Biochemist: The target is a MurR/RpiR family transcriptional regulator from Shinella, possibly a single domain of it: MEQPRDLAALKSAIASRLIALSDHHHRIARVAFERPEVIAFGTASSVAALFAVSPSTVIRLTKALGFVRFRDFRTLFREHLRRAAAGRRAIL

The starting nanobody, numbered sequentially along its chain, is: QVQLVESGGGLVQAGDSLRLSCAASGRATRLPFAGWFRQAPGKERERVASINLRNGKIDYADSVKGRFTISRDNAKRTLYLQMNTLKPEDTAVYYCAALTMNFRLYWGQGTQVTVSS

Predicted structure:
Amino acid sequence: MEQPRDLAALKSAIASRLIALSDHHHRIARVAFERPEVIAFGTASSVAALFAVSPSTVIRLTKALGFVRFRDFRTLFREHLRRAAAGRRAIL
Amino acid sequence: QVQLVESGGGLVQAGDSLRLSCAASGRATRLPFAGWFRQAPGKERERVASINLRNGKIDYADSVKGRFTISRDNAKRTLYLQMNTLKPEDTAVYYCAALTMNFRLYWGQGTQVTVSS
């Protein structure tokens, strides 16, 4: 049975250092998990401006996390927020 | 859907080498991230080495840098950890882990490595 993609395994992989991130990438990822709307409603350029990095840095993070394009990365966060807005809560 | 099975552990003396293997089986898609972790008695599990299988970037814990080498054989879907110049503080259960393209995190059951002085 296939479950929807969610943030939990990605967060765990980053926290355990299975995915090693640069300082810039780690700061972006931390904010993304705390404030998913930053990614969900952003662009590579708007995220880059927020963290004072180049848009190519954001694109490299996106690819390093396994996404082809920023919009695919953004879609994961949009799905997360849509699920939360529907009133559903993750309980274990 | 994916199983990871470690092998190659055992009892060795300080200074010896061991090579651990982690075979992936099941309906595995591409595994973009994989790595080796270890847990000594009474301690937290720690990352030993990790690899981004798309770009080849490797990262090692400081305590093993220069002594341990992670590698892979994509045809066999196997991840390796070559452990040289083993020390008693390397004694631990070693686990492999992998993240799938669908963001599922899998762990093996572990293989014991014991290094006597």

Structural biologist: None of these binders has been made or tested, and all structures and binding effects are computed predictions.

Biochemist: The first step is S50→F/R54→S, in the binder's CDR2. What do those residues touch?

Structural biologist: S50 hydrogen-bonds to the backbone of target R17 and rests on L18, while R54 lies against target G66 and bonds to its backbone. Predicted affinity falls sharply, and no reliable pose emerges. Phenylalanine may be too bulky, or serine too short to reach G66. The starting design remains the template, the best so far, on which each step builds.

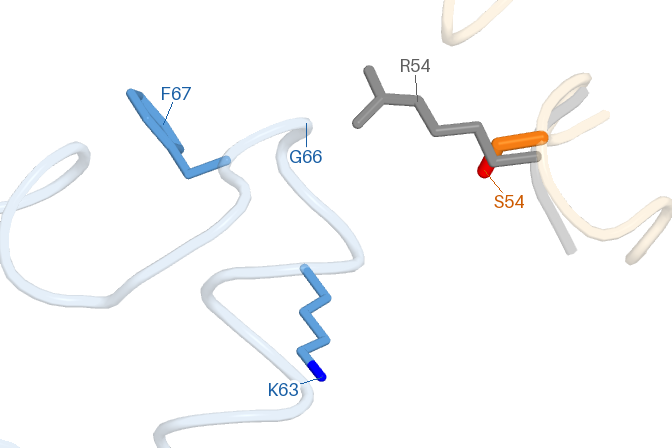
R54→S overlaid on the template's pose near target K63, G66 and F67, with the old side chain gray, the new one orange and target residues blue. Each close-up shows one of several predicted models, with close polar atoms joined by dashes; some don't hold up in repeat predictions, and the text doesn't count them.

Biochemist: What about A34→M/N102→R?

Structural biologist: A34, in CDR1, grazes target L18, and N102, in CDR3, brushes target E2 and R5. The modelled interaction gets stronger, so both mutations enter the template. M34 still only grazes L18, but R102 forms a salt bridge with E2 and lies along R5. Binder L99 also gains contact with target L18 and I19. The new charge pair is a plausible contributor, though neither mutation appears alone.

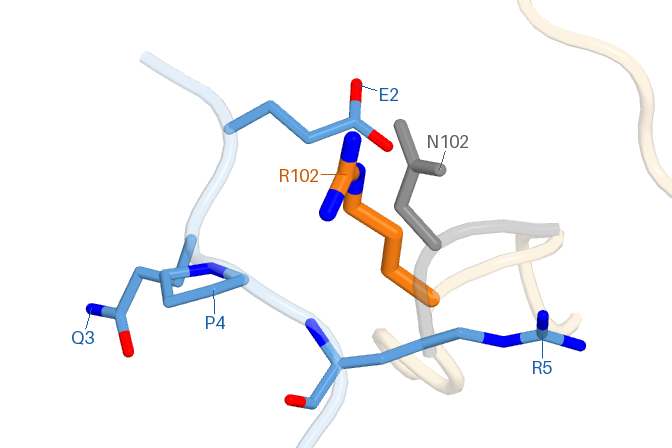
N102→R beside target E2, Q3, P4 and R5.

Biochemist: Next is L99→Y/R102→S, in CDR3.

Structural biologist: L99 sits against target A13, L18 and I19, and R102 pairs with target E2. This scores below the template. Y99 reaches A9 and L10 but leaves L18, S102 loses the salt bridge, and binder F103 comes off A9 and L10. The tyrosine may be displacing its neighbor from that helix.

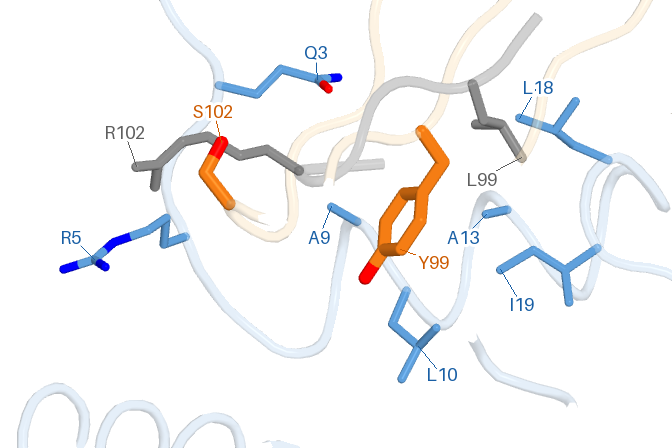
L99→Y/R102→S with target R5, A9, L10, A13, L18 and I19.

Biochemist: And F33→Y/N55→Y?

Structural biologist: F33, in CDR1, nestles among target L18, I19, A64, L65 and G66, while N55, in CDR2, skims target K63 and A64. Predicted affinity is about unchanged, and the template stays. Y33 keeps L18 and I19 and hydrogen-bonds to the backbone from A64 to G66, and Y55 leans on K63. The new bonds may only repay the cost of taking a hydroxyl out of water.

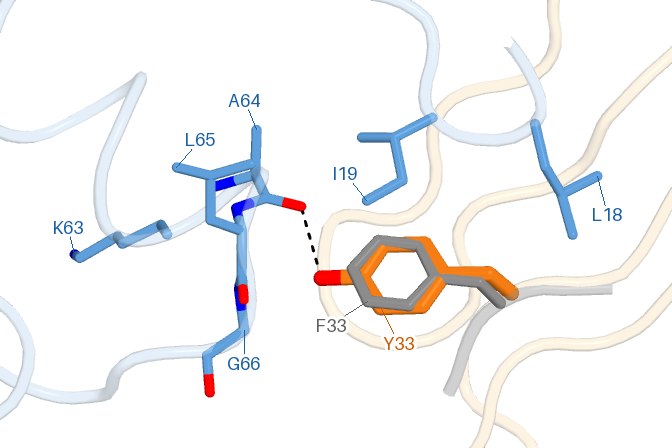
F33→Y among target L18, I19, A64, L65 and G66.

Biochemist: How does D59→P/A97→L fare?

Structural biologist: D59, in CDR2, rests on target A20, and A97, in CDR3, just reaches target L18. The result is a large predicted loss. P59 keeps A20 and L97 presses on L18, but binder L99 and F103 both lose target A13. Leucine might wedge CDR3 away, or proline distort the backbone; the contacts don't settle it.

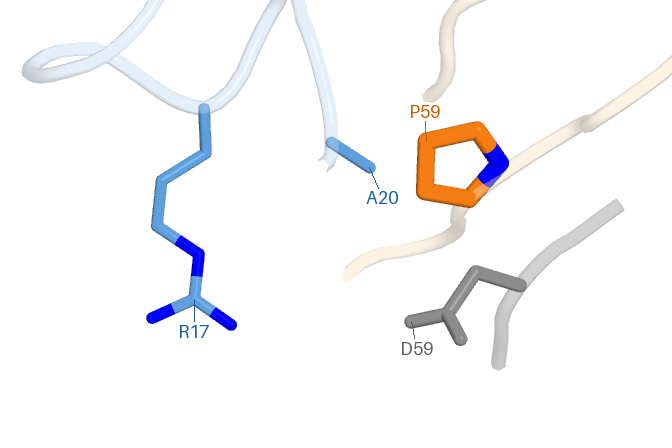
D59→P near target R17 and A20.

Biochemist: Then S50→P/L105→I?

Structural biologist: In this template S50 lies against target L18, and L105, in CDR3, grazes target S16 and L18. The variant scores level with the template and is not kept. P50 holds on to L18, and I105 lightly touches S12, A13 and S16. A compact residue seems sufficient at 50, even without a hydroxyl.

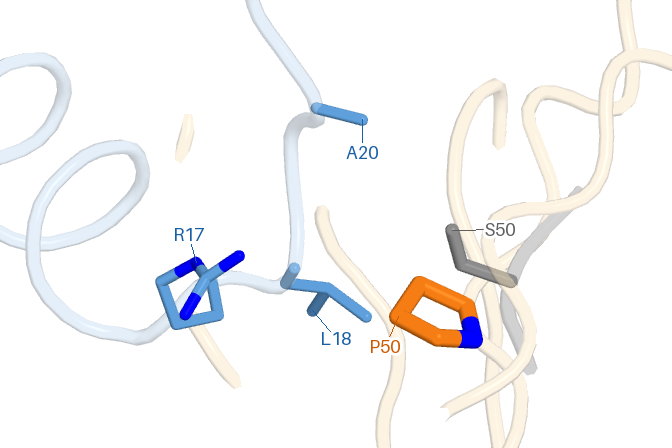
S50→P beside target R17, L18 and A20.

Biochemist: What happens with F33→V/L105→S?

Structural biologist: F33 spans target L18 and I19 on one side and A64 to G66 on the other, whereas L105 is peripheral. This is expected to be a much weaker binder, with no dependable pose. Valine is probably too short to fill the ring's space, although the polar serine could contribute.

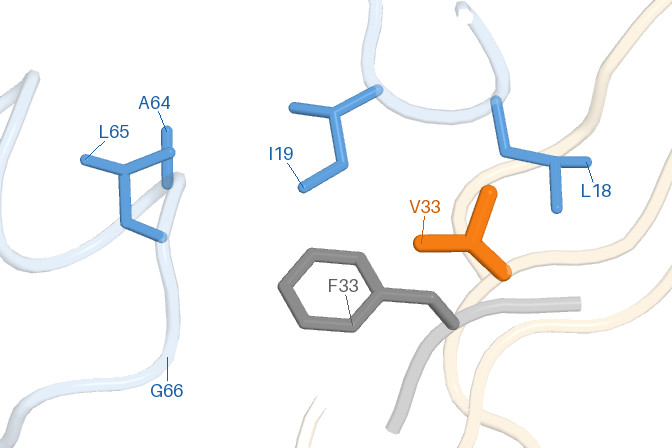
F33→V with target L18, I19, A64, L65 and G66.

Biochemist: Take N52→L/K57→V, both in CDR2.

Structural biologist: N52 hydrogen-bonds to the backbone of target A64, and K57 brushes target A20. The modelled interaction gets far weaker, and the binder finds no clear placement. Leucine cannot make that bond, but such modest contacts hardly explain so large a drop.

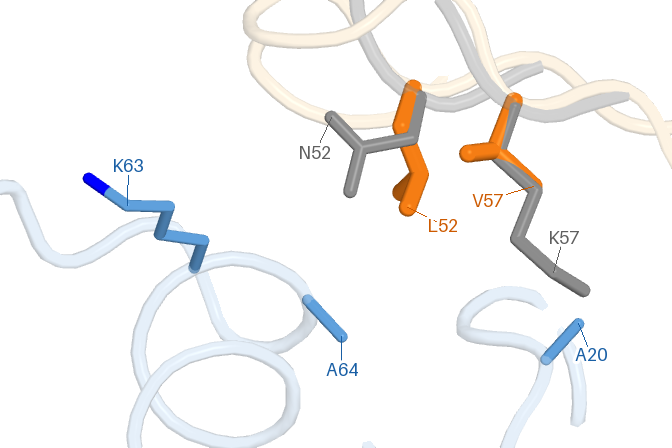
N52→L/K57→V overlaid on the template's pose near target A20, K63 and A64.

Biochemist: And R27→K/L99→E?

Structural biologist: R27, in CDR1, has no consistent contact, while L99 covers target A13, L18 and I19. Predicted affinity drops steeply, leaving no trustworthy pose. Lysine preserves the charge at 27, so I suspect the glutamate, which would bury a charge against nonpolar side chains.

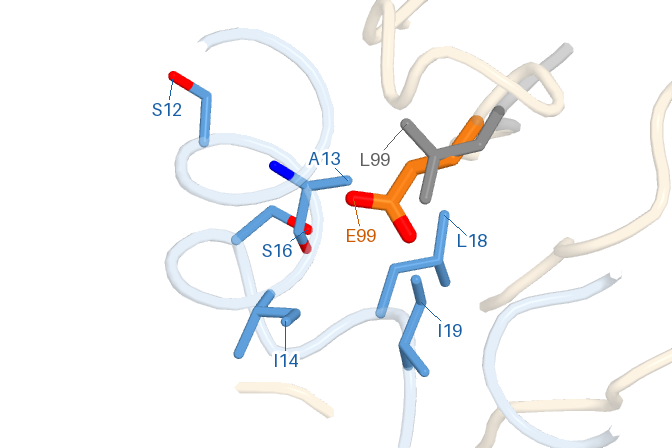
L99→E overlaid on the template's pose near target A13, L18 and I19.

Biochemist: What does G35→M/R54→P do?

Structural biologist: G35, in CDR1, lies just within reach of target L18, and R54 contacts target G66 and bonds to its backbone. The pair scores far below the template, and its docking is unresolved. There may be no room for methionine at 35, while proline removes the arginine's reach and could bend CDR2.

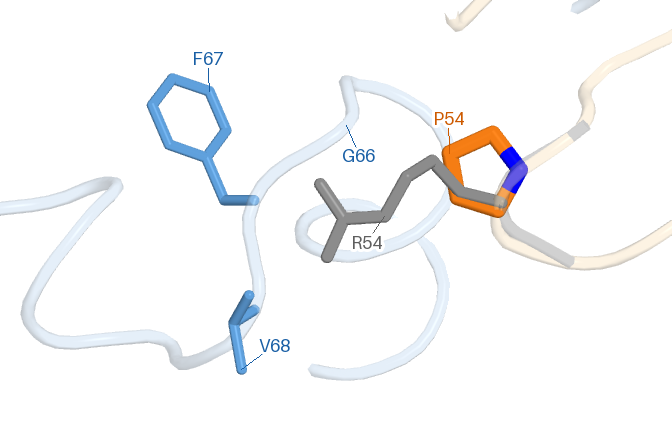
R54→P overlaid on the template's pose near target G66, F67 and V68.

Biochemist: Now L99→F/R102→Q.

Structural biologist: Again L99 starts on target A13, L18 and I19, and R102 on target E2 and R5. There is no clear predicted gain or loss, so the template stands. The pose shifts, with F99 contacting A9, L10, A13 and I19. Q102 gives up the salt bridge, while binder D59 forms one with target R17. That may compensate, so the E2 pairing looks dispensable in this pose.

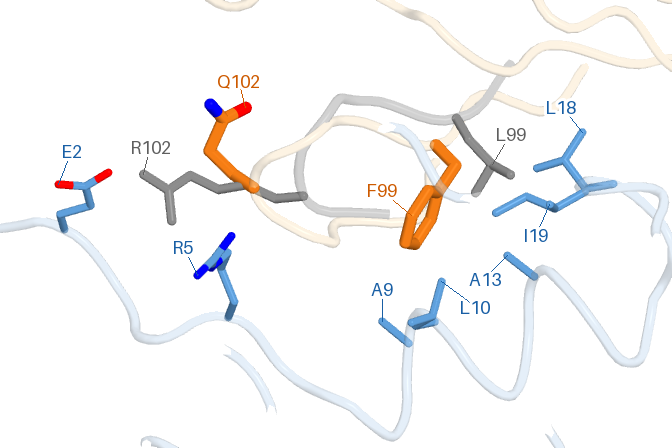
L99→F/R102→Q with target E2, R5, A9, L10, A13 and I19.

Biochemist: How about G35→W/D59→I?

Structural biologist: G35 is at the edge of target L18, and D59 sits against target A20. A much weaker binder is expected, and no convincing complex forms. Tryptophan needs far more space than glycine, so crowding is plausible, though isoleucine also removes an acid near target R17.

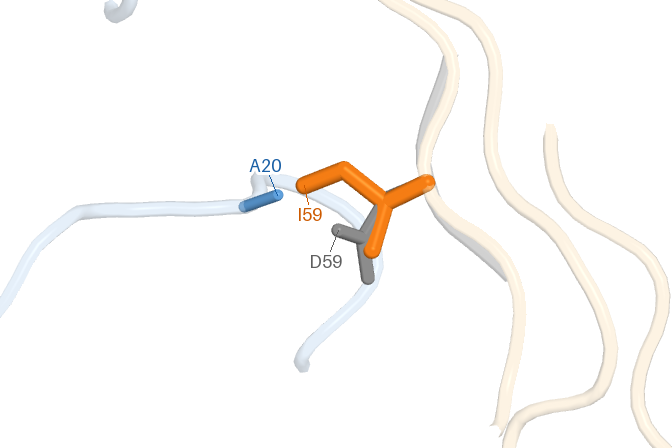
D59→I overlaid on the template's pose beside target A20.

Biochemist: And F33→M/M34→E, neighbors in CDR1?

Structural biologist: F33 fits between target L18, I19 and the A64 to G66 stretch, while M34 hardly meets L18. The predicted loss is large, with no settled pose. Flexible methionine may substitute poorly for a flat ring. Position 34 also usually faces a nanobody's core, where glutamate could disturb the fold.

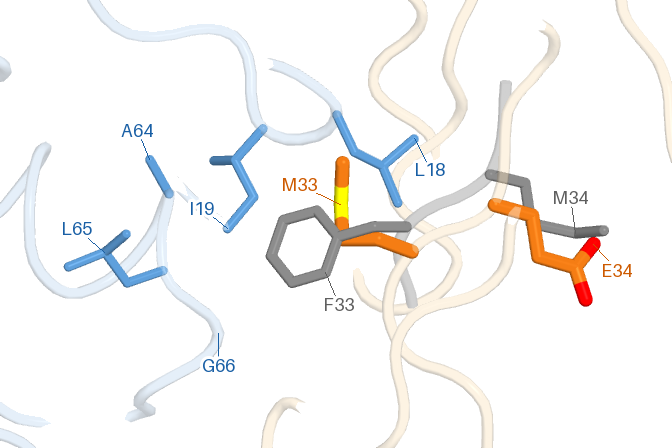
F33→M/M34→E near target L18, I19, A64, L65 and G66.

Biochemist: What comes of F33→V/L99→A?

Structural biologist: Both binder residues contact target L18 and I19, with F33 extending to L65 and L99 to A13. Predicted affinity falls a long way, and the pose is uncertain. Shrinking both probably leaves much of that hydrophobic patch uncovered.

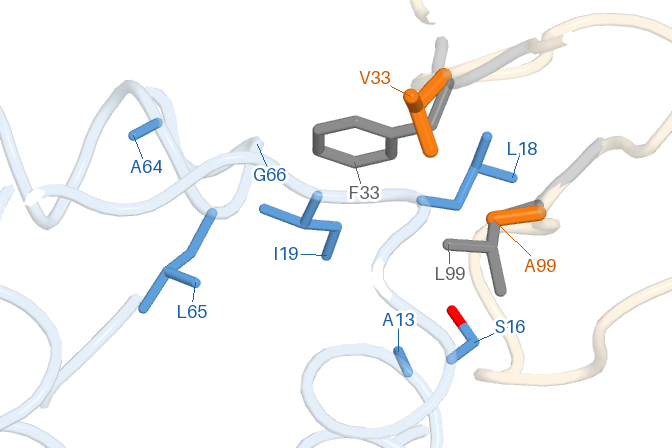
F33→V/L99→A overlaid on the template's pose near target A13, L18, I19 and L65.

Biochemist: Next, M101→A/R104→Q in CDR3.

Structural biologist: M101 makes a backbone hydrogen bond to target R5, and R104 has no lasting contact. This scores above the template and replaces it. A101 makes no steady contact, and Q104 only brushes target Q3, so the contacts don't explain the gain. Less positive charge near R5, or a better loop shape, might help.

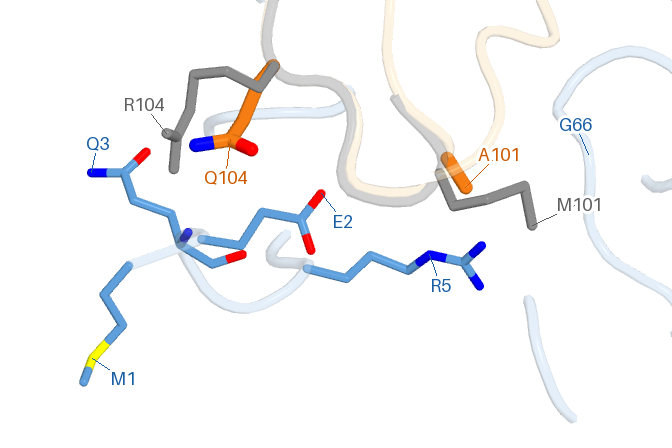
M101→A/R104→Q near target E2, Q3 and R5.

Biochemist: Then A101→E/F103→L?

Structural biologist: A101 stays clear of the target, while F103 lies among target R5, A9, L10, A13, L65 and F67. The modelled interaction holds about steady, and neither mutation is kept. E101 finds no partner, and L103 contacts L10 and L76. A smaller hydrophobic residue apparently serves here.

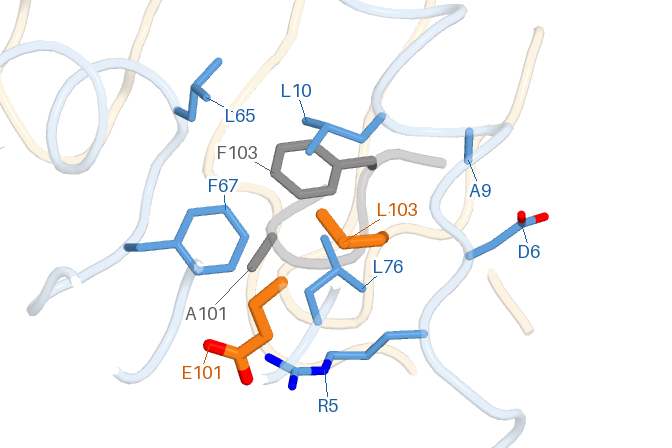
A101→E/F103→L with target R5, A9, L10, L65, F67 and L76.

Biochemist: What if the pairing is P32→N/F103→L?

Structural biologist: P32, in CDR1, has no regular contact, and F103 occupies that same site around target L10 and F67. Predicted affinity rises, making this the template. L103 again meets L10 and L76, N32 grazes G66, and binder F33 regains G66. The difference from the previous step comes from having N32, lacking E101, or both. Replacing proline may let CDR1 settle more comfortably.

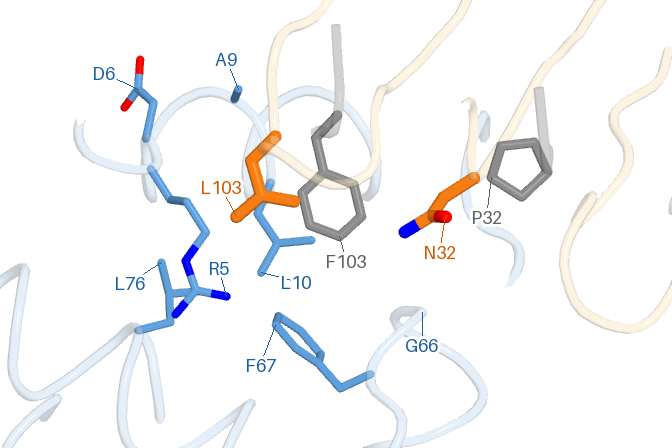
P32→N/F103→L with target L10, G66, F67 and L76.

Biochemist: And F33→H/L99→R?

Structural biologist: F33 contacts target L18, I19, L65 and G66, while L99 now only skims target A9, A13, L18 and I19. The variant scores far lower and has no reliable pose. A smaller, polar ring and a positive charge probably suit this nonpolar surface poorly.

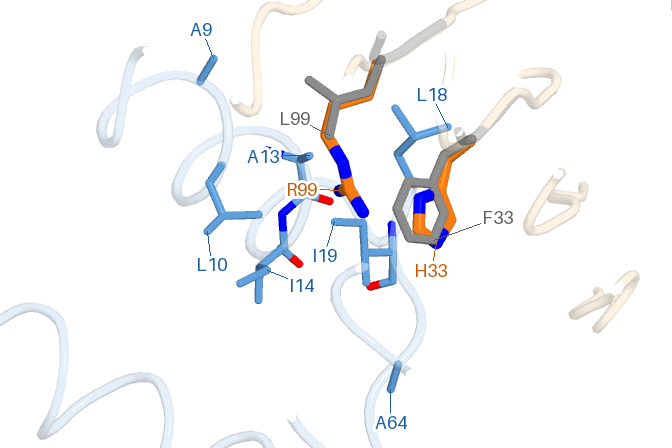
F33→H/L99→R overlaid on the template's pose near target A9, A13, L18 and I19.

Biochemist: What about G35→Q/R102→S?

Structural biologist: G35 grazes target L18. R102 pairs with target E2, bonds to the backbone of Q3 and lies along R5, despite their like charges. The modelled interaction weakens greatly, with no clear docking. Serine cannot span those contacts, but the earlier variant with S102 kept a pose, so crowding at 35 may add to the damage.

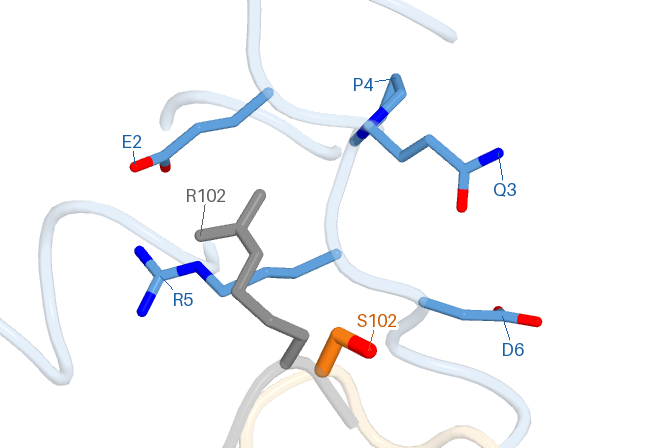
R102→S overlaid on the template's pose near target E2, Q3 and R5.

Biochemist: Which design is best overall?

Structural biologist: The one carrying P32→N/A34→M/M101→A/N102→R/F103→L/R104→Q. It has a confidently predicted interface and is expected to be a much stronger binder than the start: QVQLVESGGGLVQAGDSLRLSCAASGRATRLNFMGWFRQAPGKERERVASINLRNGKIDYADSVKGRFTISRDNAKRTLYLQMNTLKPEDTAVYYCAALTARLQLYWGQGTQVTVSS

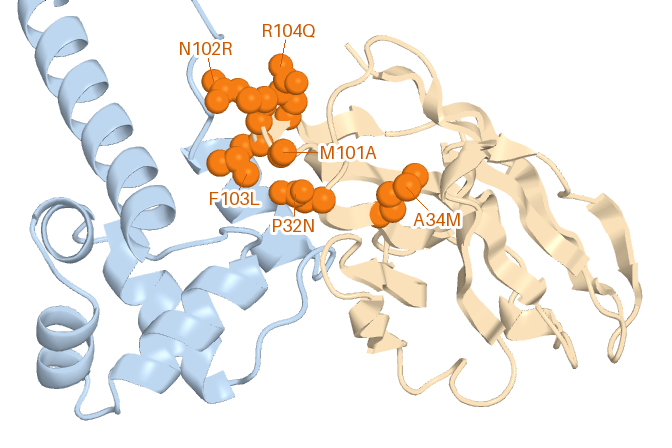
The whole final complex, with the target pale blue, the binder pale orange and side chains that differ from the start as orange spheres.

Biochemist: So what does this target want from a binder?

Structural biologist: The predictions favor hydrophobic cover for target L18 and I19. That means phenylalanine or tyrosine at binder 33, reaching toward target L65 and G66, supported by framework F37 on target S16 and L18, a compact residue at 50, and leucine or phenylalanine at 99. Leucine or phenylalanine at 103 suits the site around target L10.

Around that core, they favor binder R102 pairing with target E2, although a shifted pose manages without it. Binder D59 pairs with target R17, framework R47 bonds to that residue's backbone despite the like charge, and binder R54 rests on target G66.

They argue against shrinking 33, putting a charge at 99, replacing G35 with anything large, or giving up R54 or D59. Because every mutation comes with a partner, these warnings are inferences from recurring patterns.